Interviewer: The target is the Legionella UPF0235 protein NCTC11991_03287: MIYLYPWYKQKDNGLILSLLIQPGAKCNQVVGAVGEELKIKIAAPSIEDKANMELVRYLSVLFKVPKSQIKIKRGLKSRHKIIEVIGCGVDALQWCKIKE

The starting antibody Fv, numbered sequentially along each chain, is: VH: QVQLVESGGGVVRPGRSLRLSCAASGFDFSFKNMNWVRQAPGKGLEWVAYINSGGNTKYYRDSVKGRFTISRDDSKNTLYLQMNSLRTEDTAVYYCARFSWVRVGGGDGLQTIEVWGLGTTVTVSS VL: DIVMTQSPLSLSVTPGEPASISCRSSQSLLHEKGNNLLDWYLQKPGHSPQLLIYLASNRASGVPDRFSGSGSGTEYTLKISRVEAEDVGVYYCMQLLKTPLTFGQGTKLEIK

In silico complex, binder last:
Amino acid sequence: MIYLYPWYKQKDNGLILSLLIQPGAKCNQVVGAVGEELKIKIAAPSIEDKANMELVRYLSVLFKVPKSQIKIKRGLKSRHKIIEVIGCGVDALQWCKIKE
Amino acid sequence: QVQLVESGGGVVRPGRSLRLSCAASGFDFSFKNMNWVRQAPGKGLEWVAYINSGGNTKYYRDSVKGRFTISRDDSKNTLYLQMNSLRTEDTAVYYCARFSWVRVGGGDGLQTIEVWGLGTTVTVSS
Amino acid sequence: DIVMTQSPLSLSVTPGEPASISCRSSQSLLHEKGNNLLDWYLQKPGHSPQLLIYLASNRASGVPDRFSGSGSGTEYTLKISRVEAEDVGVYYCMQLLKTPLTFGQGTKLEIK
């Protein structure tokens, strides 16, 4: 209850993430929390859907779920995105052990 | 500005029901964990219920379990407390209270109850 | 349930003098990651509670530096170095370790 990250919430059938995206990076990288968002660098230009497609692919790798289970719920044209990851539990967050 | 405003209190007889509402503004309600806390006249603070941001984890104090239901509607930025089978000992001012995320050395993602509403008065009497 | 016990339950202080309020828990509030999960609140007459100290020793935003918190495990202390008239009210400790979340009985602070 007390020890949670501010950038995710658990739903019955998956997770909802609040992300801050930085496109145009050299590589994909989970940077860490920035305020109440998780900052992620994306190795794709900020042209239309290219950054979004690479984000979905990267999250698919991190969460080990198919790309079809990752939905951009809000912020399609914004750096501030709400993402749904369907069919996973809290154990899927093992990759985000970020210390400050 | 961050604000919580409760409503729905009133005077009712034992056995009746009331529904409290808490309107949230000035922050992203959908990612916040929420509480109800009450205070009987002339008495101390008493935690009543909790709901997580996902709406799928709820906790209650034993004396209200089975009678009270906490819920949320994120599309309306509103927290609710449905109070059934009210008893005289439920008479209190009811506060809506928000967890806020804090950071201290060596820890991340800890929460404290920082934001409190104005309170709404529930009186249960014959 | 974790029982929180405050002492004293009432305190009368001359302005400018220090005040100290104790809070004891029936079990340790120390989390395995090193934080003591205890908050302090002030409820001024006629008002909602306001956060003073979070996680035993951290002042909330806007709280004057004359307020300080200390302690670990089962014993915690709130200190006011120089009491002012605006400090009147009821002080509560609250544990955040386990549900049900529980408060101390409150300490009423008055000015002589």

Designer: All structures, and all judgments of whether binding rises, falls or holds, are computed rather than measured.

Interviewer: Does the mutant with heavy-chain W101Y and G107W bind more tightly than the starting design?

Designer: In CDR-H3, W101 rests against target L4, Y5, P6 and E36, while G107 has no steady contact. Predicted binding is weaker, so the starting design remains the template, the best so far. The mutant has no reliable pose. A smaller ring at 101 may cover that patch less well, but either mutation could be responsible.

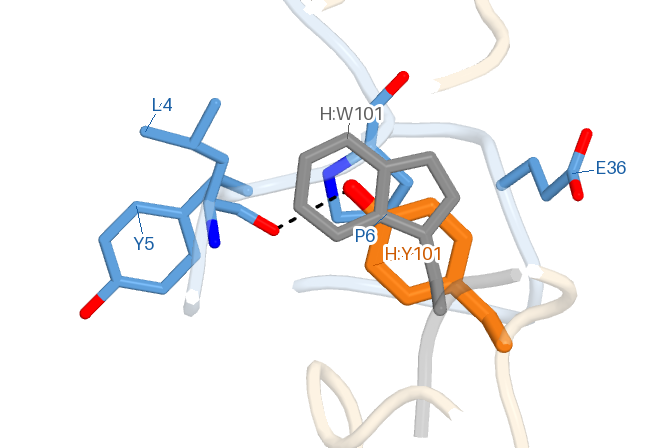
Heavy-chain W101Y beside target L4, Y5, P6 and E36, with the old side chain gray, the new one orange and target residues blue. Each close-up shows one of several predicted models, with close polar atoms joined by dashes; only those that persist from model to model count as bonds in the text.

Interviewer: Do heavy-chain Y50P and R103E improve complementarity at the interface?

Designer: Y50 in CDR-H2 lies against target M1, and R103 in CDR-H3 grazes target A33. Modelled binding worsens, and the new contacts are uncertain. Proline could distort the backbone, and the charge reversal may be unfavorable, but their effects can't be separated.

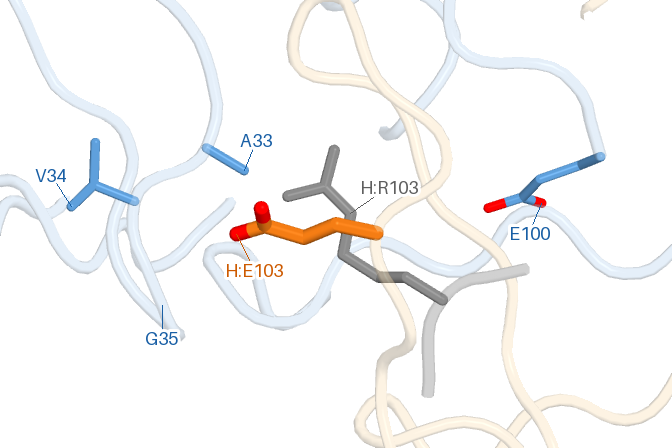
Heavy-chain R103E with target A33, V34, G35 and E100.

Interviewer: How does binding shift, if at all, with heavy-chain S53D and light-chain L96Y?

Designer: S53 in CDR-H2 touches target K9, and L96 in CDR-L3 just reaches target I2. The prediction shifts downward. An aspartate near a lysine might look attractive, but no dependable pose emerges, so contacts can't explain the loss.

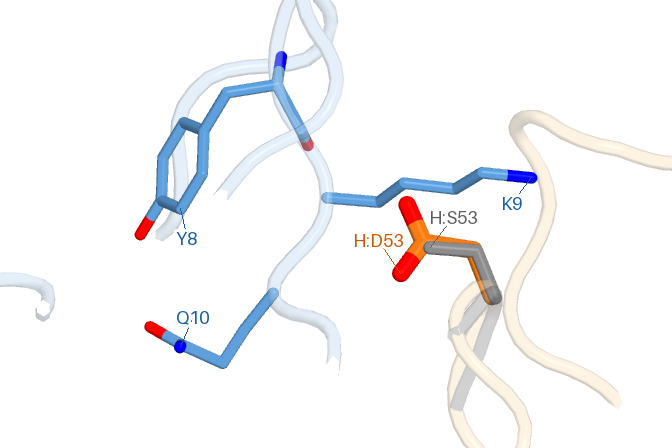
Heavy-chain S53D, overlaid on the template's pose, with target Y8, K9 and Q10.

Interviewer: What do heavy-chain Y59M and L110F do to recognition of the target?

Designer: Y59 in CDR-H2 meets target M1, and L110 in CDR-H3 meets target Y3. Recognition is expected to suffer, and the mutant can't be placed with confidence. Both mutations keep hydrophobic character, so perhaps side-chain shape matters around the target's N-terminus.

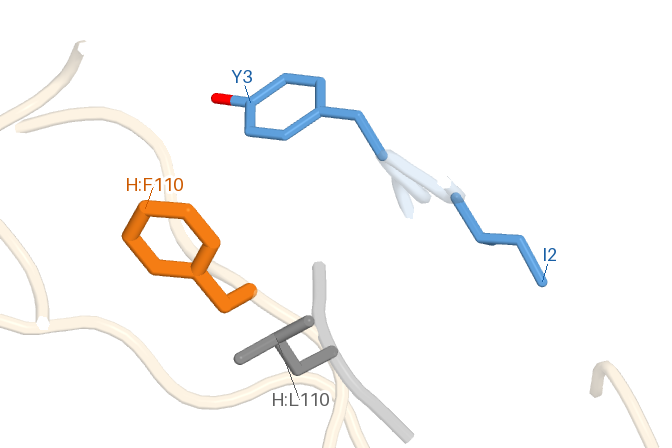
Heavy-chain L110F with target I2 and Y3.

Interviewer: Does heavy-chain F31W give tighter binding than the template?

Designer: F31 in CDR-H1 sits on target strand residues Y8, K9, I16, S18 and I82. Yes, predicted binding is tighter, and this becomes the template. Tryptophan adds target W7 and L17 and gives up I82. The broader indole probably covers the strand surface better, enough to outweigh a lost salt bridge between heavy-chain framework D74 and target K9.

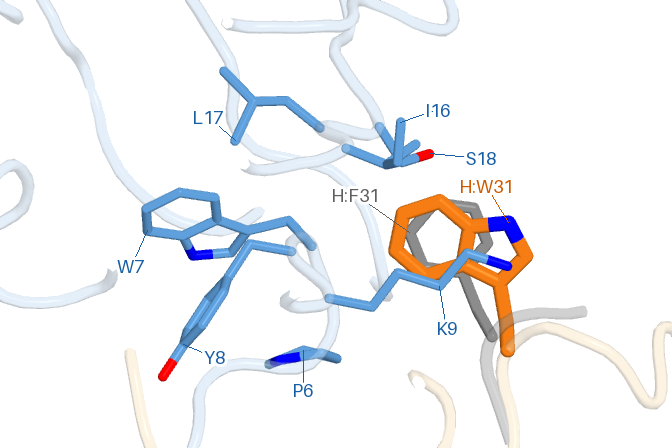
Heavy-chain F31W with target P6, W7, Y8, K9, I16, L17 and S18.

Interviewer: Is the fit improved by heavy-chain G109V with light-chain E32R?

Designer: G109 in CDR-H3 skims target I2, Y3 and L4, while E32 in CDR-L1 has no lasting contact. No, computed binding worsens, and neither is kept. Valine reaches target P6, and arginine finds no steady partner. The branched valine might strain the loop, or the reversed charge might act at a distance; the contacts don't settle it.

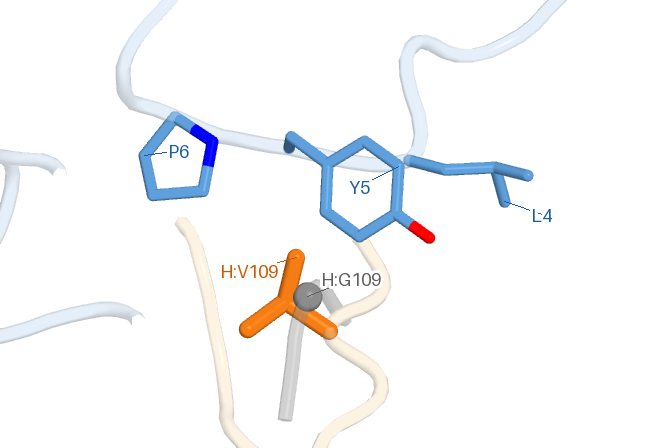
Heavy-chain G109V with target L4, Y5 and P6.

Interviewer: Which way, if any, does light-chain T99F move binding?

Designer: T99 in CDR-L3 rests on target M1. Predicted binding moves downward. Phenylalanine makes no stable contact, and heavy-chain Y59 also loses M1, although light-chain K33 gains target Y3. The ring is probably too bulky for the place threonine fills, so the template keeps T99.

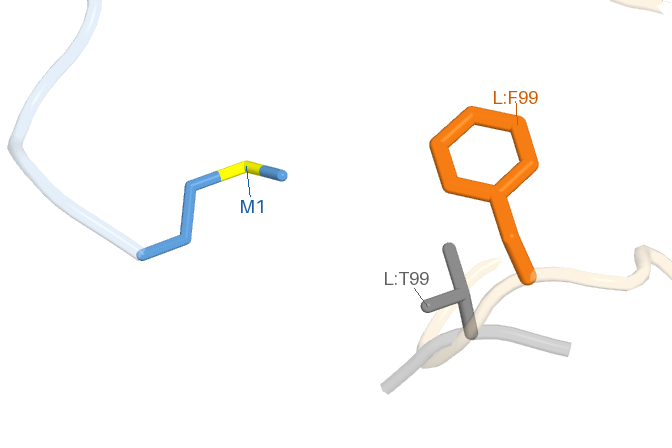
Light-chain T99F with target M1.

Interviewer: How does heavy-chain D108E affect recognition?

Designer: In the template, this CDR-H3 aspartate has no consistent target contact. Modelled recognition looks essentially the same, so D108 stays. The longer glutamate reaches target Y3, but that touch, with the charge unchanged, apparently adds little.

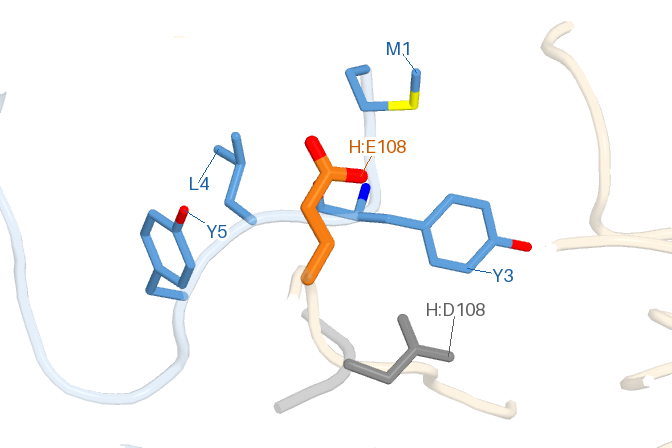
Heavy-chain D108E with target M1, Y3, L4 and Y5.

Interviewer: Does the mutant with heavy-chain N56S and G109F bind more tightly?

Designer: N56 in CDR-H2 brushes target Q10, K11 and D12, and G109 only skims target I2, Y3 and L4. Yes, it is predicted to, and both mutations enter the template. Serine lies against target Q10 and hydrogen-bonds to its backbone, while phenylalanine covers target P6 and A33. A short polar group plausibly suits the exposed backbone, and a ring the nonpolar patch, but neither can take sole credit.

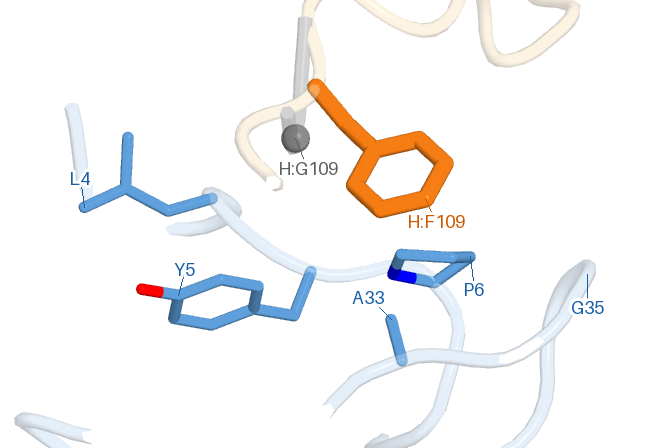
Heavy-chain G109F with target L4, Y5, P6, A33 and G35.

Interviewer: Do heavy-chain S53R and light-chain L96K make the interface more complementary?

Designer: S53 touches target K9, while L96 has no steady contact in this template. Yes, computed binding improves, and both are carried forward. Arginine lies along target Y8 and K9 and hydrogen-bonds to the backbone of Y5 and Y8, and lysine meets target I2. Long side chains probably help by reaching farther.

Elsewhere, heavy-chain F99 gains target I2, heavy-chain W101 gains target E36, and heavy-chain F109 forms a backbone-to-backbone hydrogen bond with target L4. Heavy-chain S56 loses its bond to target Q10.

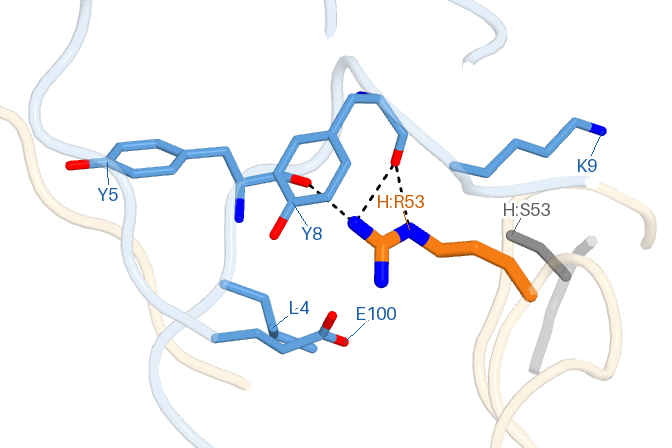
Heavy-chain S53R with target L4, Y5, Y8, K9 and E100.

Interviewer: Does binding shift with the reversion heavy-chain R53S alone?

Designer: R53 holds the target backbone at Y5 and Y8 and leans on Y8 and K9. Predicted binding shifts downward, so arginine stays. Serine retains only target K9. Heavy-chain S56 regains its bond to target Q10, but heavy-chain Y59 loses target M1, W101 loses target E36, and F109 loses its bond to target L4. This isolates a contribution from arginine, which seems to anchor the target backbone and steady other contacts.

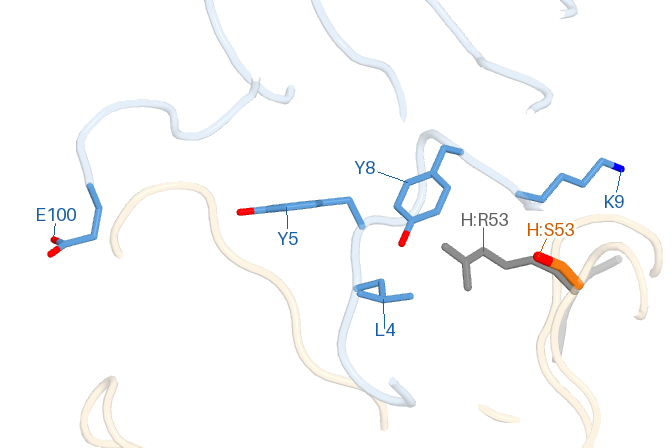
Heavy-chain R53S with target L4, Y5, Y8, K9 and E100.

Interviewer: What is the effect of heavy-chain G54H and Y59V on recognition?

Designer: G54 in CDR-H2 lightly touches target K9, Q10 and K11, and Y59 lies against target M1. Modelled recognition suffers greatly, and the template stands. Histidine contacts target K9 and Q10 and bonds to the Q10 backbone, and heavy-chain Q111 gains a hydrogen bond to the target M1 backbone. Valine, however, has no steady partner. Losing the tyrosine's packing or glycine's backbone freedom may outweigh the added contacts.

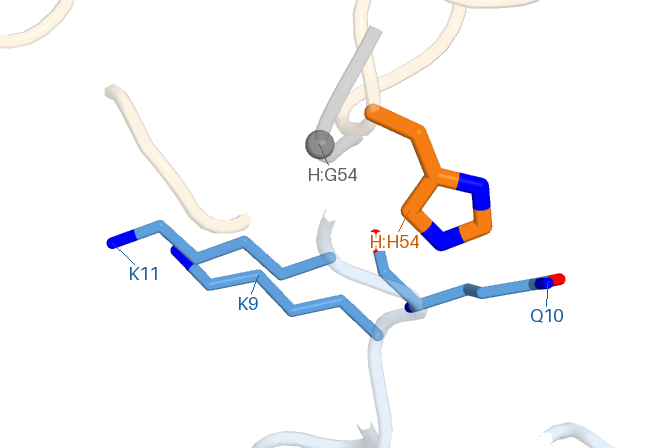
Heavy-chain G54H with target K9, Q10 and K11.

Interviewer: With heavy-chain W31F and K32H, is binding tighter than the template's?

Designer: W31 spans target W7, Y8, K9, I16, L17 and S18, and its neighbor K32 forms a salt bridge with target E36. No, predicted binding is far weaker, with no trustworthy pose. Histidine is shorter than lysine and mostly neutral, so the salt bridge probably goes just as the ring at 31 shrinks. Each mutation's share is unknown.

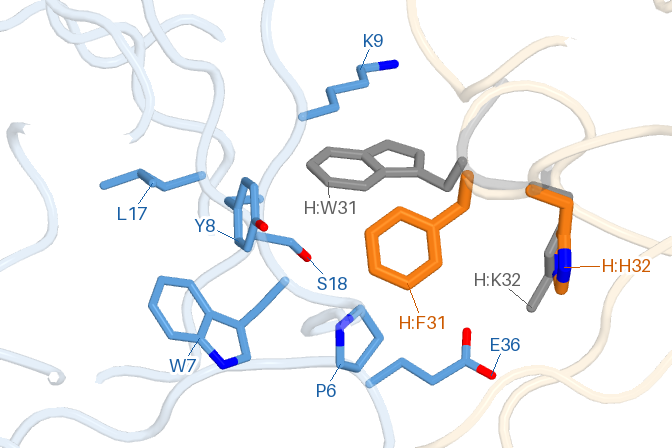
Heavy-chain W31F and K32H, overlaid on the template's pose, with target P6, W7, Y8, K9, L17, S18 and E36.

Interviewer: Does heavy-chain W31F paired with light-chain K96L improve the fit?

Designer: W31 covers that same strand surface, and K96 touches target I2. No, computed binding worsens, so neither reversion is kept. Phenylalanine trades target L17 for I82, and leucine hardly reaches I2. Heavy-chain Y59, F99 and L110 lose target M1, I2 and Y3, respectively. The hold on the N-terminus appears to loosen, though this pair doesn't establish the lysine's own value.

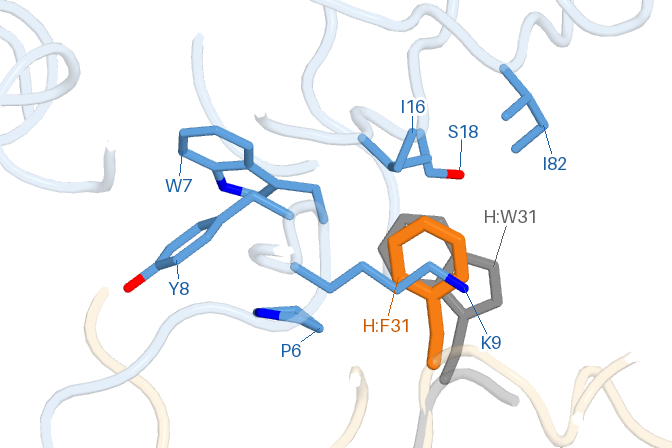
Heavy-chain W31F with target P6, W7, Y8, K9, I16, S18 and I82.

Interviewer: How does binding respond, if at all, to heavy-chain G54D and light-chain L37I?

Designer: G54 grazes target K9, Q10 and K11, while L37 in CDR-L1 nestles against target I2 and Y3. Expected binding falls. Aspartate meets target Q10, and isoleucine keeps only I2. Light-chain N35 loses target Y3 and heavy-chain F99 loses target I2, although heavy-chain D108 picks up Y3. Isoleucine's different branching may disturb that cluster, or position 54 may prefer glycine.

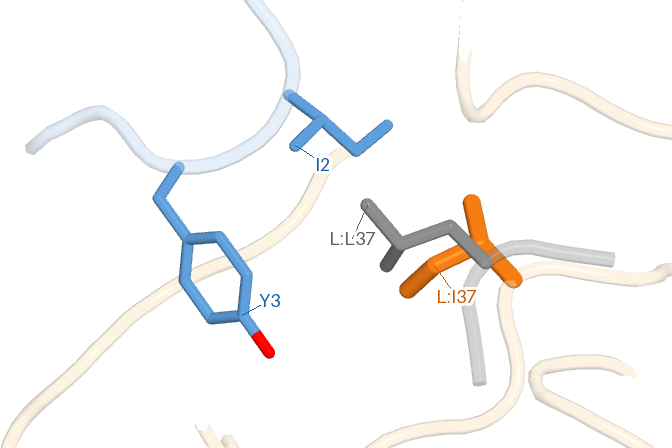
Light-chain L37I with target I2 and Y3.

Interviewer: Which design comes out best overall?

Designer: It carries heavy-chain F31W, S53R, N56S and G109F with light-chain L96K. It has a confidently modelled interface and is predicted to bind far better than the start: VH: QVQLVESGGGVVRPGRSLRLSCAASGFDFSWKNMNWVRQAPGKGLEWVAYINRGGSTKYYRDSVKGRFTISRDDSKNTLYLQMNSLRTEDTAVYYCARFSWVRVGGGDFLQTIEVWGLGTTVTVSS VL: DIVMTQSPLSLSVTPGEPASISCRSSQSLLHEKGNNLLDWYLQKPGHSPQLLIYLASNRASGVPDRFSGSGSGTEYTLKISRVEAEDVGVYYCMQKLKTPLTFGQGTKLEIK

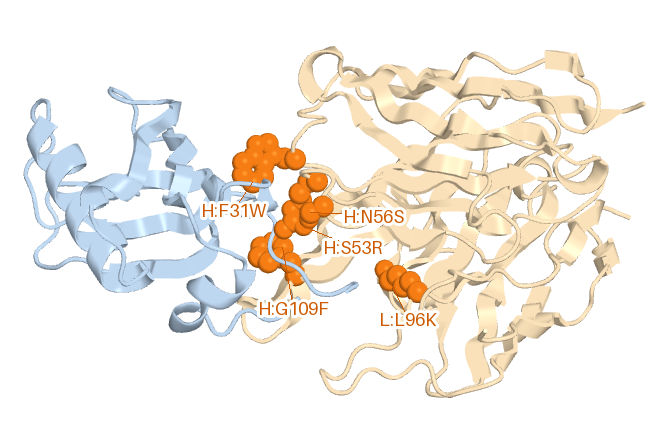
The final complex, with the target pale blue, the binder pale orange and side chains that differ from the start as orange spheres.

Interviewer: What does this target want from a binder?

Designer: The predictions most clearly favor tryptophan at heavy-chain 31, spread across the target's strands, and arginine at heavy-chain 53, bonding to the target backbone at Y5 and Y8. Heavy-chain F109 over target P6 and A33, a small polar heavy-chain S56 and a long light-chain K96 are supported only in pairs.

They also favor keeping positive heavy-chain K32 opposite target E36, and aromatic heavy-chain W101 on target L4 to P6. The target's M1, I2 and Y3 are best kept enclosed, by heavy-chain Y59, F99 and L110 and light-chain L37 and T99.

They argue against a bulky ring at light-chain 99 and, on paired evidence only, against replacing heavy-chain G54 or Y59 or reshaping the leucines beside target Y3. An added contact is not enough by itself, particularly when packing around the target's N-terminus is lost.